The target is PapB, a regulatory protein of the pap pilus operon in Enterobacteriaceae. Its site is largely helical, with hydrophobic side chains bordered by loops and charged residues.

Target sequence: MKSSVGQEMSFLLNIRENVLLPGSMSEMHFFLLIGISSIHSDRVILAMKDYLVGGHSRKEVCEKYQMNNGYFSTTLGRLIRLNALAARLAPYYTDESSAFTE

Starting minibinder, 92 residues: SEDEGMTPEEILKEMGKRLKKLRKKMKKGGLDSPRALAEATKALRFLMLIAYDLTGSLDAASKVVEKKAKQLVKVWKILKKHREENGEEPEE

This is the structural model for those sequences.
Amino acid sequence: MKSSVGQEMSFLLNIRENVLLPGSMSEMHFFLLIGISSIHSDRVILAMKDYLVGGHSRKEVCEKYQMNNGYFSTTLGRLIRLNALAARLAPYYTDESSAFTE
Amino acid sequence: SEDEGMTPEEILKEMGKRLKKLRKKMKKGGLDSPRALAEATKALRFLMLIAYDLTGSLDAASKVVEKKAKQLVKVWKILKKHREENGEEPEE
């Protein structure tokens, strides 16, 4: 059996890997994520695109789009949680699951 | 009105019809990349299934998904304009 320390490290790495890092997202992924979100402001959408797809720093994006740093963090957090939820649920709602028969 | 007396099979068939309509609307609305349209339609199907499971109402699920279809078209246009302004090539 792998030690409980090894399992806790995997859990912590999984939490860390649920972060949306700058420049880490394809434009198609971003398009879908933002499109299903509740984020409607053109300014905020473009700020998140420049950060997540373009790889610009938080400081550059907040200055360019005149975003409060706390608002940036809250908005990014919403996208992180939405992305994680979608990833967890998707296997149960694909064609290879039986969810459609109910 | 759509959820009473419907079997699970009938509900899934009706979902398919509604998704097909939304795909056509998104295409007409400017979501003109075949890949983006296909991926958007898959995302809307995923959302419709979740929303139906949460509400028990095909009408309620459809209203949520229709709003997201409009949002996807809007976002596509914003991203397309932004790519053009930055001299970027279209994404697949």
């Amino acid at each position: 059996m792998k030690s409980s320390v090894g399992q806790e490290m995997s859990f912590l790495l999984n939490i860390r890997e649920n972060v949306l890092l700058p420049g880490s997202m394809s434009e198609m992924h971003f398009f879908l994520l933002i499109g299903i979100s509740s984020i409607h402001s053109d300014r905020v959408i473009l700020a998140m695109k420049d950060y997540l797809v373009g790889g610009h720093s938080r400081k550059e994006v907040c200055e360019k789009y005149q975003m409060n740093n706390g608002y940036f963090s809250t908005t990014l957090g919403r996208l992180i949680r939405l992305n994680a939820l979608a990833a967890r649920l998707a296997p149960y709602y694909t064609d290879e699951s039986s969810a459609f028969t109910e | 009105s759509e959820d009473e007396g419907m079997t699970p099979e009938e509900i899934l068939k009706e979902m398919g019809k509604r998704l097909k309509k939304l795909r056509k609307k998104m295409k007409k609305g400017g979501l003109d990349s075949p890949r983006a349209l296909a991926e958007a339609t898959k995302a809307l199907r995923f959302l419709m299934l979740i929303a139906y499971d949460l509400t028990g109402s095909l009408d309620a699920a459809s209203k949520v998904v229709e709003k997201k279809a409009k949002q996807l078209v809007k976002v596509w246009k914003i991203l397309k304009k932004h790519r053009e302004e930055n001299g970027e090539e279209p994404e697949e």

All structures and changes in binding described here are predicted, not measured. Each candidate makes replacements in the baseline, the best binder design so far.

## Candidate 1: L72M

L72, in binder helix 3, packs against target F31, L32 and G35. Suppose L72M were present. Would this make a poorer binder?

No, it is predicted to be about as good, and the baseline stays. Methionine loses target L32 but keeps F31 and G35, so another hydrophobic side chain of similar size apparently serves.

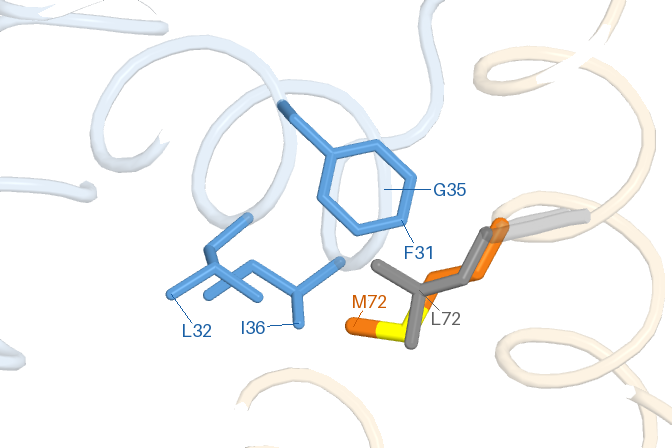
L72M, with the old side chain gray, the new one orange, and target F31, L32, G35 and I36 blue. Each close-up shows one of several predicted models, with close polar atoms joined by dashes; the description keeps to bonds found in a majority of the models.

## Candidate 2: R45E and D53P

In binder helix 2, R45 forms a salt bridge with target D95 and touches F100, while D53 hydrogen-bonds to target Y93. What is the expected outcome of R45E with D53P?

Binding is likely impaired, and neither is kept. E45 touches target F100 and hydrogen-bonds to S98, but the salt bridge is gone, and P53 has no lasting contact. Charge reversal or proline's disruption of the helix could be responsible.

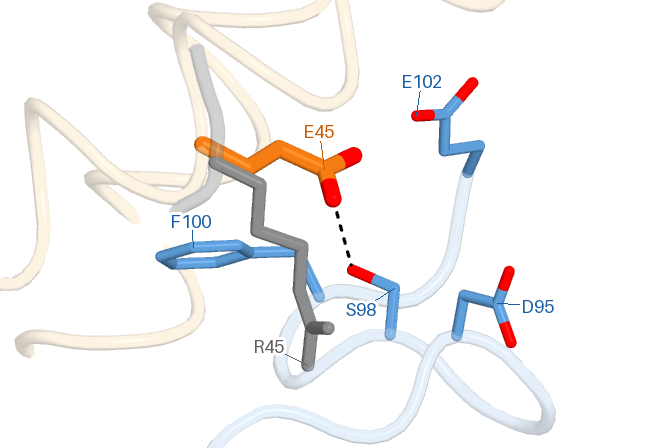
R45E with target D95, S98, F100 and E102.

## Candidate 3: E91R

Binder loop residue E91 lies against target E27, another negative charge. Does E91R compromise recognition of the target?

No, predicted recognition is essentially unaffected, and E91 stays. Arginine forms a salt bridge with target E27, but binder A36 and R83 lose their packing against target M28 and E27, respectively. These changes may cancel.

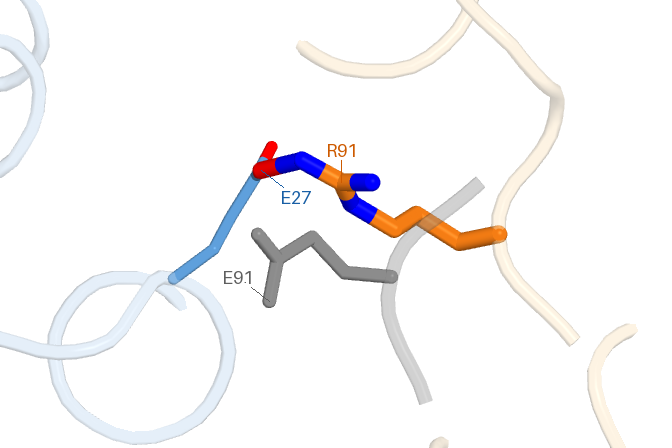
E91R with target E27.

## Candidate 4: R45E

Suppose R45E alone replaced the arginine that contacts target D95 and F100. Would this make a poorer binder?

Yes, a poorer one is predicted, so R45 stays. Glutamate finds no steady partner, binder F46 loses target A86 and A90, and binder L47 loses target I36. An acid probably sits badly near the target's acidic tail.

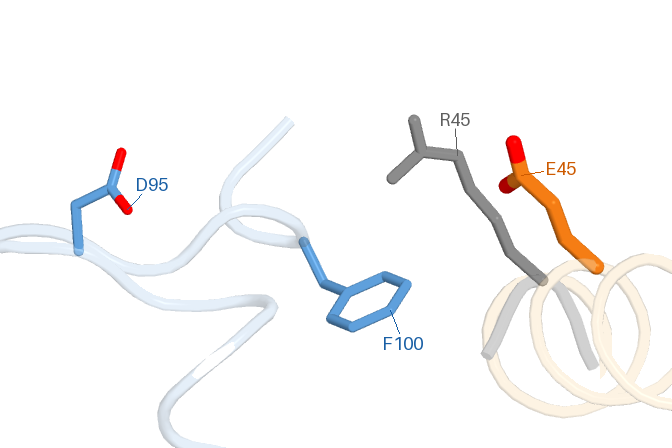
R45E with target D95 and F100.

## Candidate 5: G56K

G56 lies in a binder loop and makes no steady target contact. How is G56K expected to compare with the baseline?

Binding is likely improved, and G56K is carried forward. Lysine makes no steady contact either, so contacts do not explain the gain. Longer-range attraction to the target's acidic tail is one possibility.

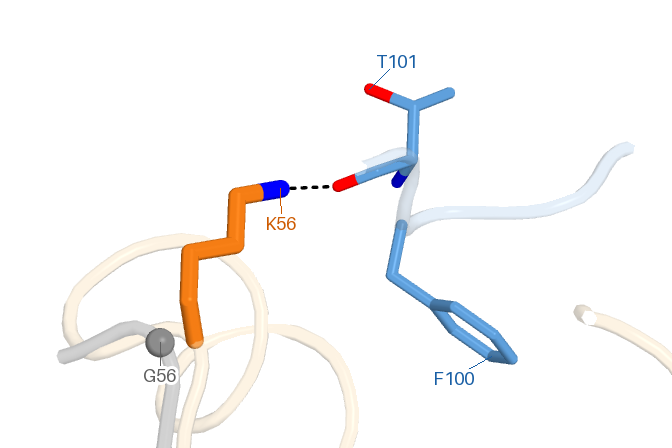
G56K with target F100 and T101.

## Candidate 6: L49K

L49, in binder helix 2, rests against target Y93. Does L49K compromise recognition?

Yes, predicted recognition is severely compromised, and L49 stays. The binder can no longer be placed reliably on the target. Covering the aromatic ring probably calls for a nonpolar side chain, since removing water from lysine's charge is costly.

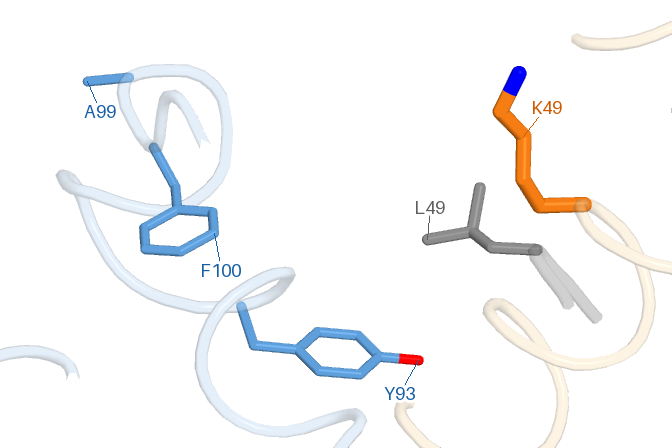
L49K with target Y93, A99 and F100.

## Candidate 7: Q71Y

Q71, in binder helix 3, touches target G35 and hydrogen-bonds to H40 and the I39 backbone. Suppose Q71Y were present. Would binding suffer?

Yes, the predicted loss is large, and the replacement is dropped. Tyrosine keeps the backbone bond and packs against target I34, G35 and H40. However, binder K68 loses its bond to the target I36 backbone, and binder L72 and I78 lose target L32 and I45, respectively. The long, bulky side chain may push its neighbours out of position.

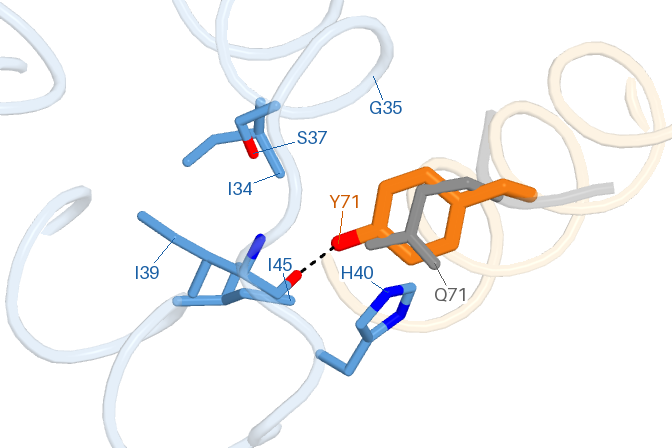
Q71Y with target I34, G35, I39 and H40.

## Candidate 8: L12K and H82D

L12, in binder helix 1, touches target F100. H82, in helix 3, packs against target L46 and K49 and hydrogen-bonds to the latter. What outcome is expected from L12K with H82D?

Binding is likely improved, and both join the baseline. K12 has no steady contact. D82 keeps target L46 and forms a salt bridge with K49, which binder E88 gives up, although D82 also sits near the like-charged target D50. Better charge matching may help, but this pairing cannot assign the credit.

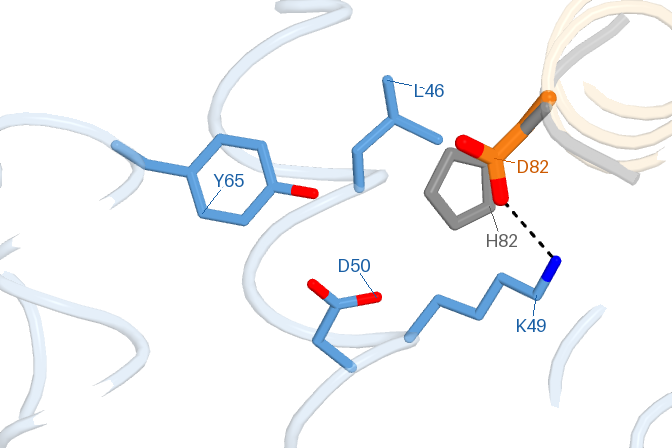
H82D with target L46, K49, D50 and Y65.

## Candidate 9: Q71H

Binder Q71 contacts target G35, I39 and H40, where a target helix gives way to a loop. Does Q71H compromise recognition?

No, predicted recognition improves, and Q71H is carried forward. Histidine hydrogen-bonds to target H40 and the backbone of I34, G35, S37 and I39, and packs against G35 and H40. Its compact ring, with two nitrogens available for hydrogen bonding, seems to fit this exposed backbone better than glutamine or the larger tyrosine.

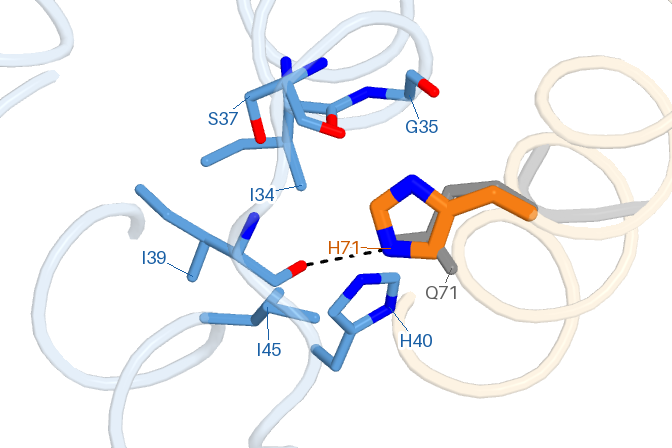
Q71H with target I34, G35, S37, I39 and H40.

## Candidate 10: L72S

Binder L72 covers target F31, L32 and G35. Suppose L72S were present. Would this make a poorer binder?

Yes, a much poorer one is predicted, so L72 stays. Serine reaches only target F31, while binder F46 loses target A86 and binder D53 loses target Y93. A small polar residue probably leaves the hydrophobic patch underfilled, loosening helix 2 as well.

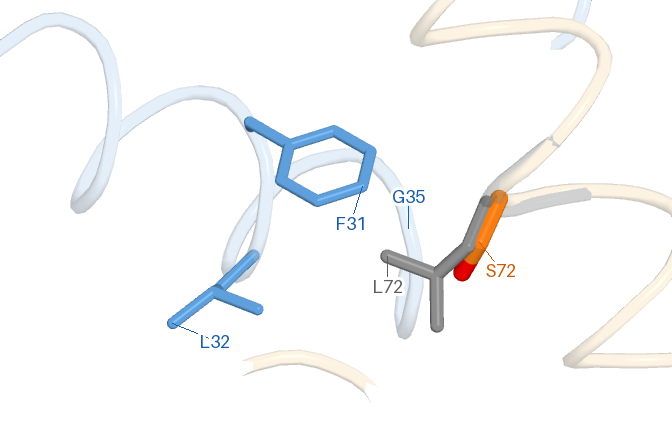
L72S with target F31, L32 and G35.

## Candidate 11: I78L and D82E

In binder helix 3, I78 packs against target D42, I45 and L46, while D82 touches target L46 and pairs with K49. What is the expected outcome of I78L with D82E?

Binding is likely comparable, and the baseline stands. L78 keeps the same partners, and E82 retains target L46 without the salt bridge. Both preserve the side chain's character, which may matter more than that particular bridge.

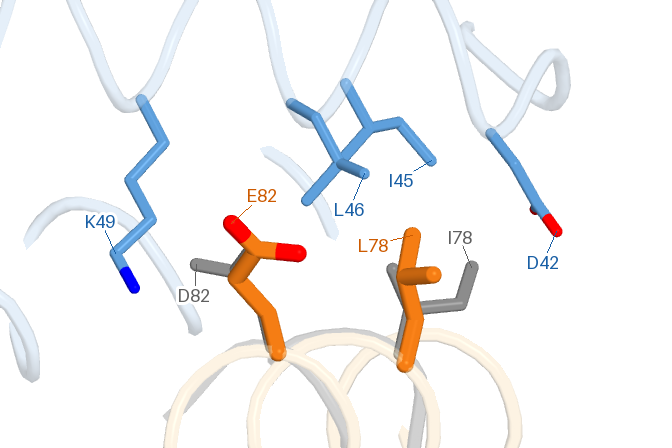
I78L and D82E with target D42, I45, L46 and K49.

## Candidate 12: A43L

A43, in binder helix 2, only grazes target L32 and I36. Does A43L compromise recognition?

No, predicted recognition is about the same, and A43 stays. Leucine packs against both residues, and binder A36 gains contact with target M28. There appears to be room for a larger side chain, but little benefit in filling it.

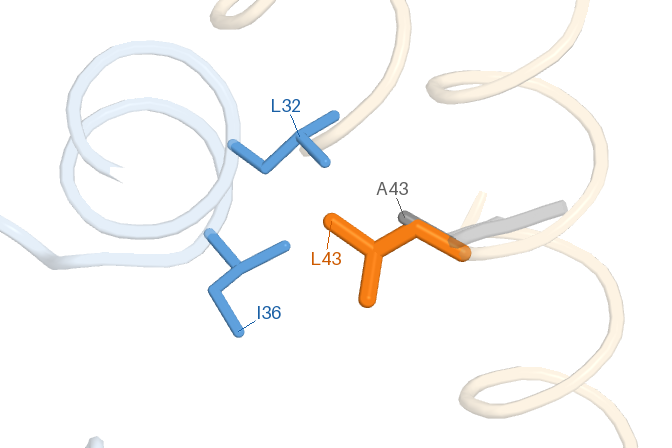
A43L with target L32 and I36.

## Candidate 13: D82E

Suppose D82E alone lengthened the binder acid that contacts target L46 and K49. Would binding suffer?

No, it is predicted to be about as good, and D82 stays. Glutamate keeps both the packing and the salt bridge, while approaching the negative target D50. Either acid seems to suit this position.

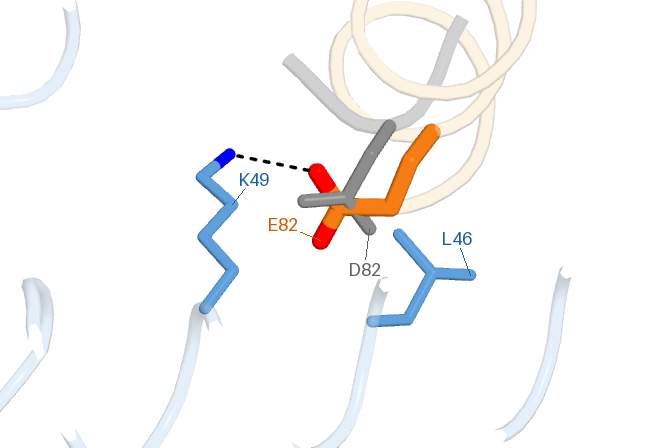
D82E with target L46 and K49.

## Candidate 14: A40L and K68Y

A40, in binder helix 2, touches target F31. K68, in helix 3, lies against target I36 and hydrogen-bonds to the I36 and S37 backbone. How is A40L with K68Y expected to fare?

Binding is likely to be greatly impaired, and neither is kept. L40 touches target F31 and L32, but binder L31, R35 and E39 lose packing contacts. Y68 retains target I36 without the hydrogen bonds. Crowding by leucine, loss of lysine's bonds, or both could explain the result.

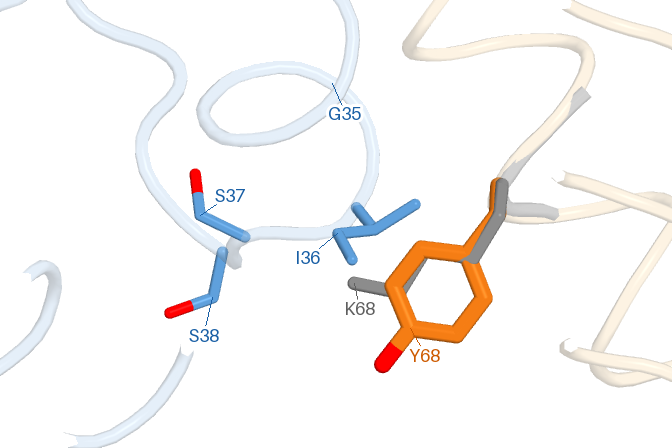
K68Y with target G35, I36, S37 and S38.

## Candidate 15: R45E

In the present baseline, binder R45 has no steady target contact. Does R45E compromise recognition in this setting?

Yes, predicted recognition is compromised, and R45 stays. Glutamate also lacks a partner, and binder L47 loses target I36. With no salt bridge to break, the penalty may reflect repulsion from the target's acidic tail.

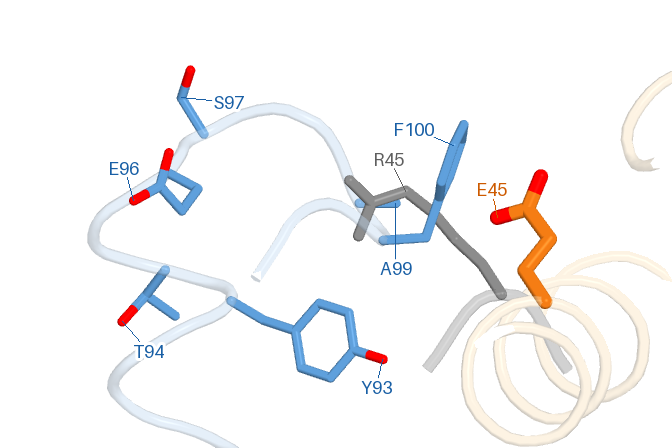
R45E with target Y93, E96 and F100.

## Candidate 16: L72D

Suppose L72D replaced the binder leucine lying against target F31, L32 and G35. Would this make a poorer binder?

Yes, a far poorer one is predicted, and L72 stays. No reliable bound arrangement emerges. Burying a charge on this patch is probably costly, and the methionine and serine results likewise suggest a need for hydrophobic bulk.

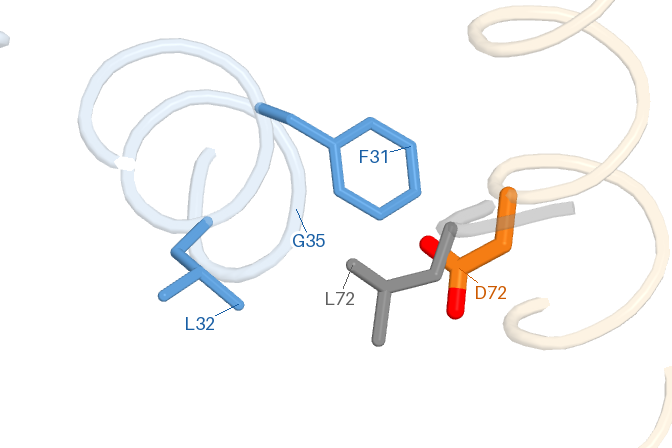
L72D with target F31, L32 and G35.

## Candidate 17: K12L and R45E

Binder K12 just brushes target E96 and F100, while binder R45 has no lasting contact. What outcome is expected from K12L with R45E?

Binding is likely to be greatly impaired, and the baseline stands. Neither new residue holds a contact, binder F46 loses target A86 and A90, and binder I50 loses target Y93. The drop exceeds that for R45E alone, suggesting that K12 helps, perhaps through its positive charge near target E96.

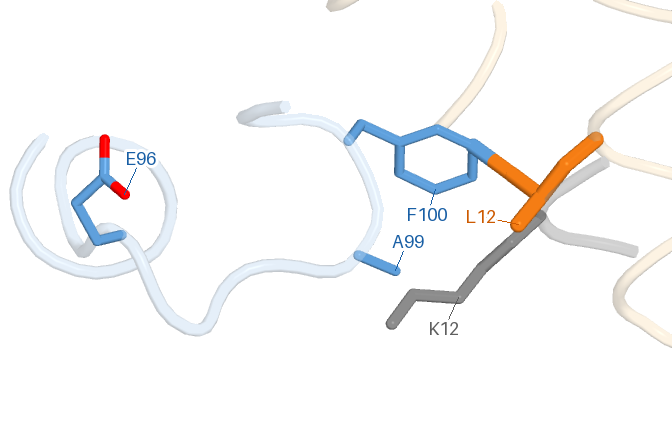
K12L with target E96, A99 and F100.

## Candidate 18: K20N

K20, in binder helix 1, has no steady partner on the target. Does K20N compromise recognition?

No, predicted recognition is essentially unaffected, and K20 stays. Asparagine also finds no partner, so this position probably lies outside the working interface.

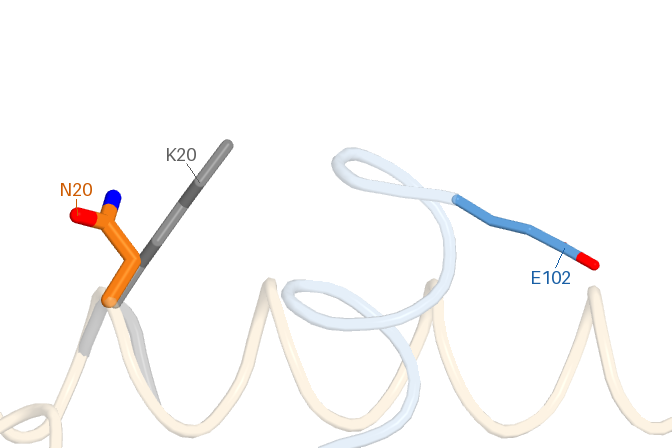
K20N with target E102.

## What the target wants

The overall best design is candidate 9, which carries L12K, G56K, Q71H and H82D. It is predicted to bind far better than the starting design, and its interface is modelled with confidence.

Final sequence: SEDEGMTPEEIKKEMGKRLKKLRKKMKKGGLDSPRALAEATKALRFLMLIAYDLTKSLDAASKVVEKKAKHLVKVWKILKKDREENGEEPEE

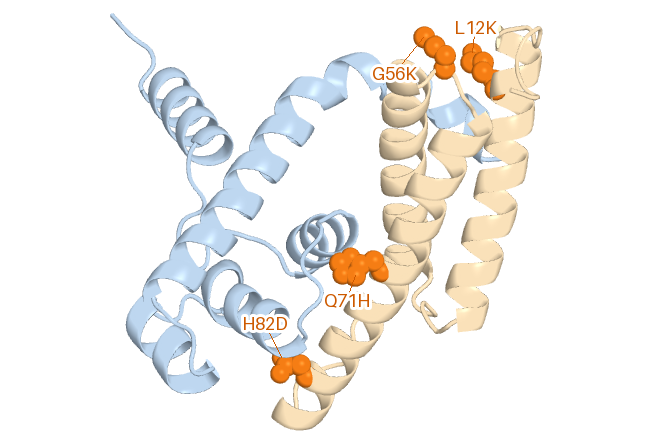
The final complex, with the target pale blue, the binder pale orange, and the side chains of L12K, G56K, Q71H and H82D as orange spheres.

The predictions favor hydrophobic cover over two target patches. Around target F31, binder position 72 needs a side chain such as leucine or methionine, alongside binder L31, A40, V75, W76 and L79. Around target Y93, the cover comes from binder F46, L49 and I50, of which only L49 is tested.

Between target I34 and H40, the predictions favor hydrogen bonds to the backbone, with histidine the best residue tried at binder position 71. Binder K68 bonds here too, though it is never replaced alone. Near target L46 and K49, isoleucine or leucine appears acceptable at binder position 78, and either acid at 82. Toward the target's acidic tail, positive residues are favored at binder positions 45, 56 and probably 12, even without steady contacts.

The replacements to avoid, on these predictions, are serine or aspartate at binder position 72, lysine at 49, tyrosine at 71, glutamate at 45, and A40L combined with K68Y.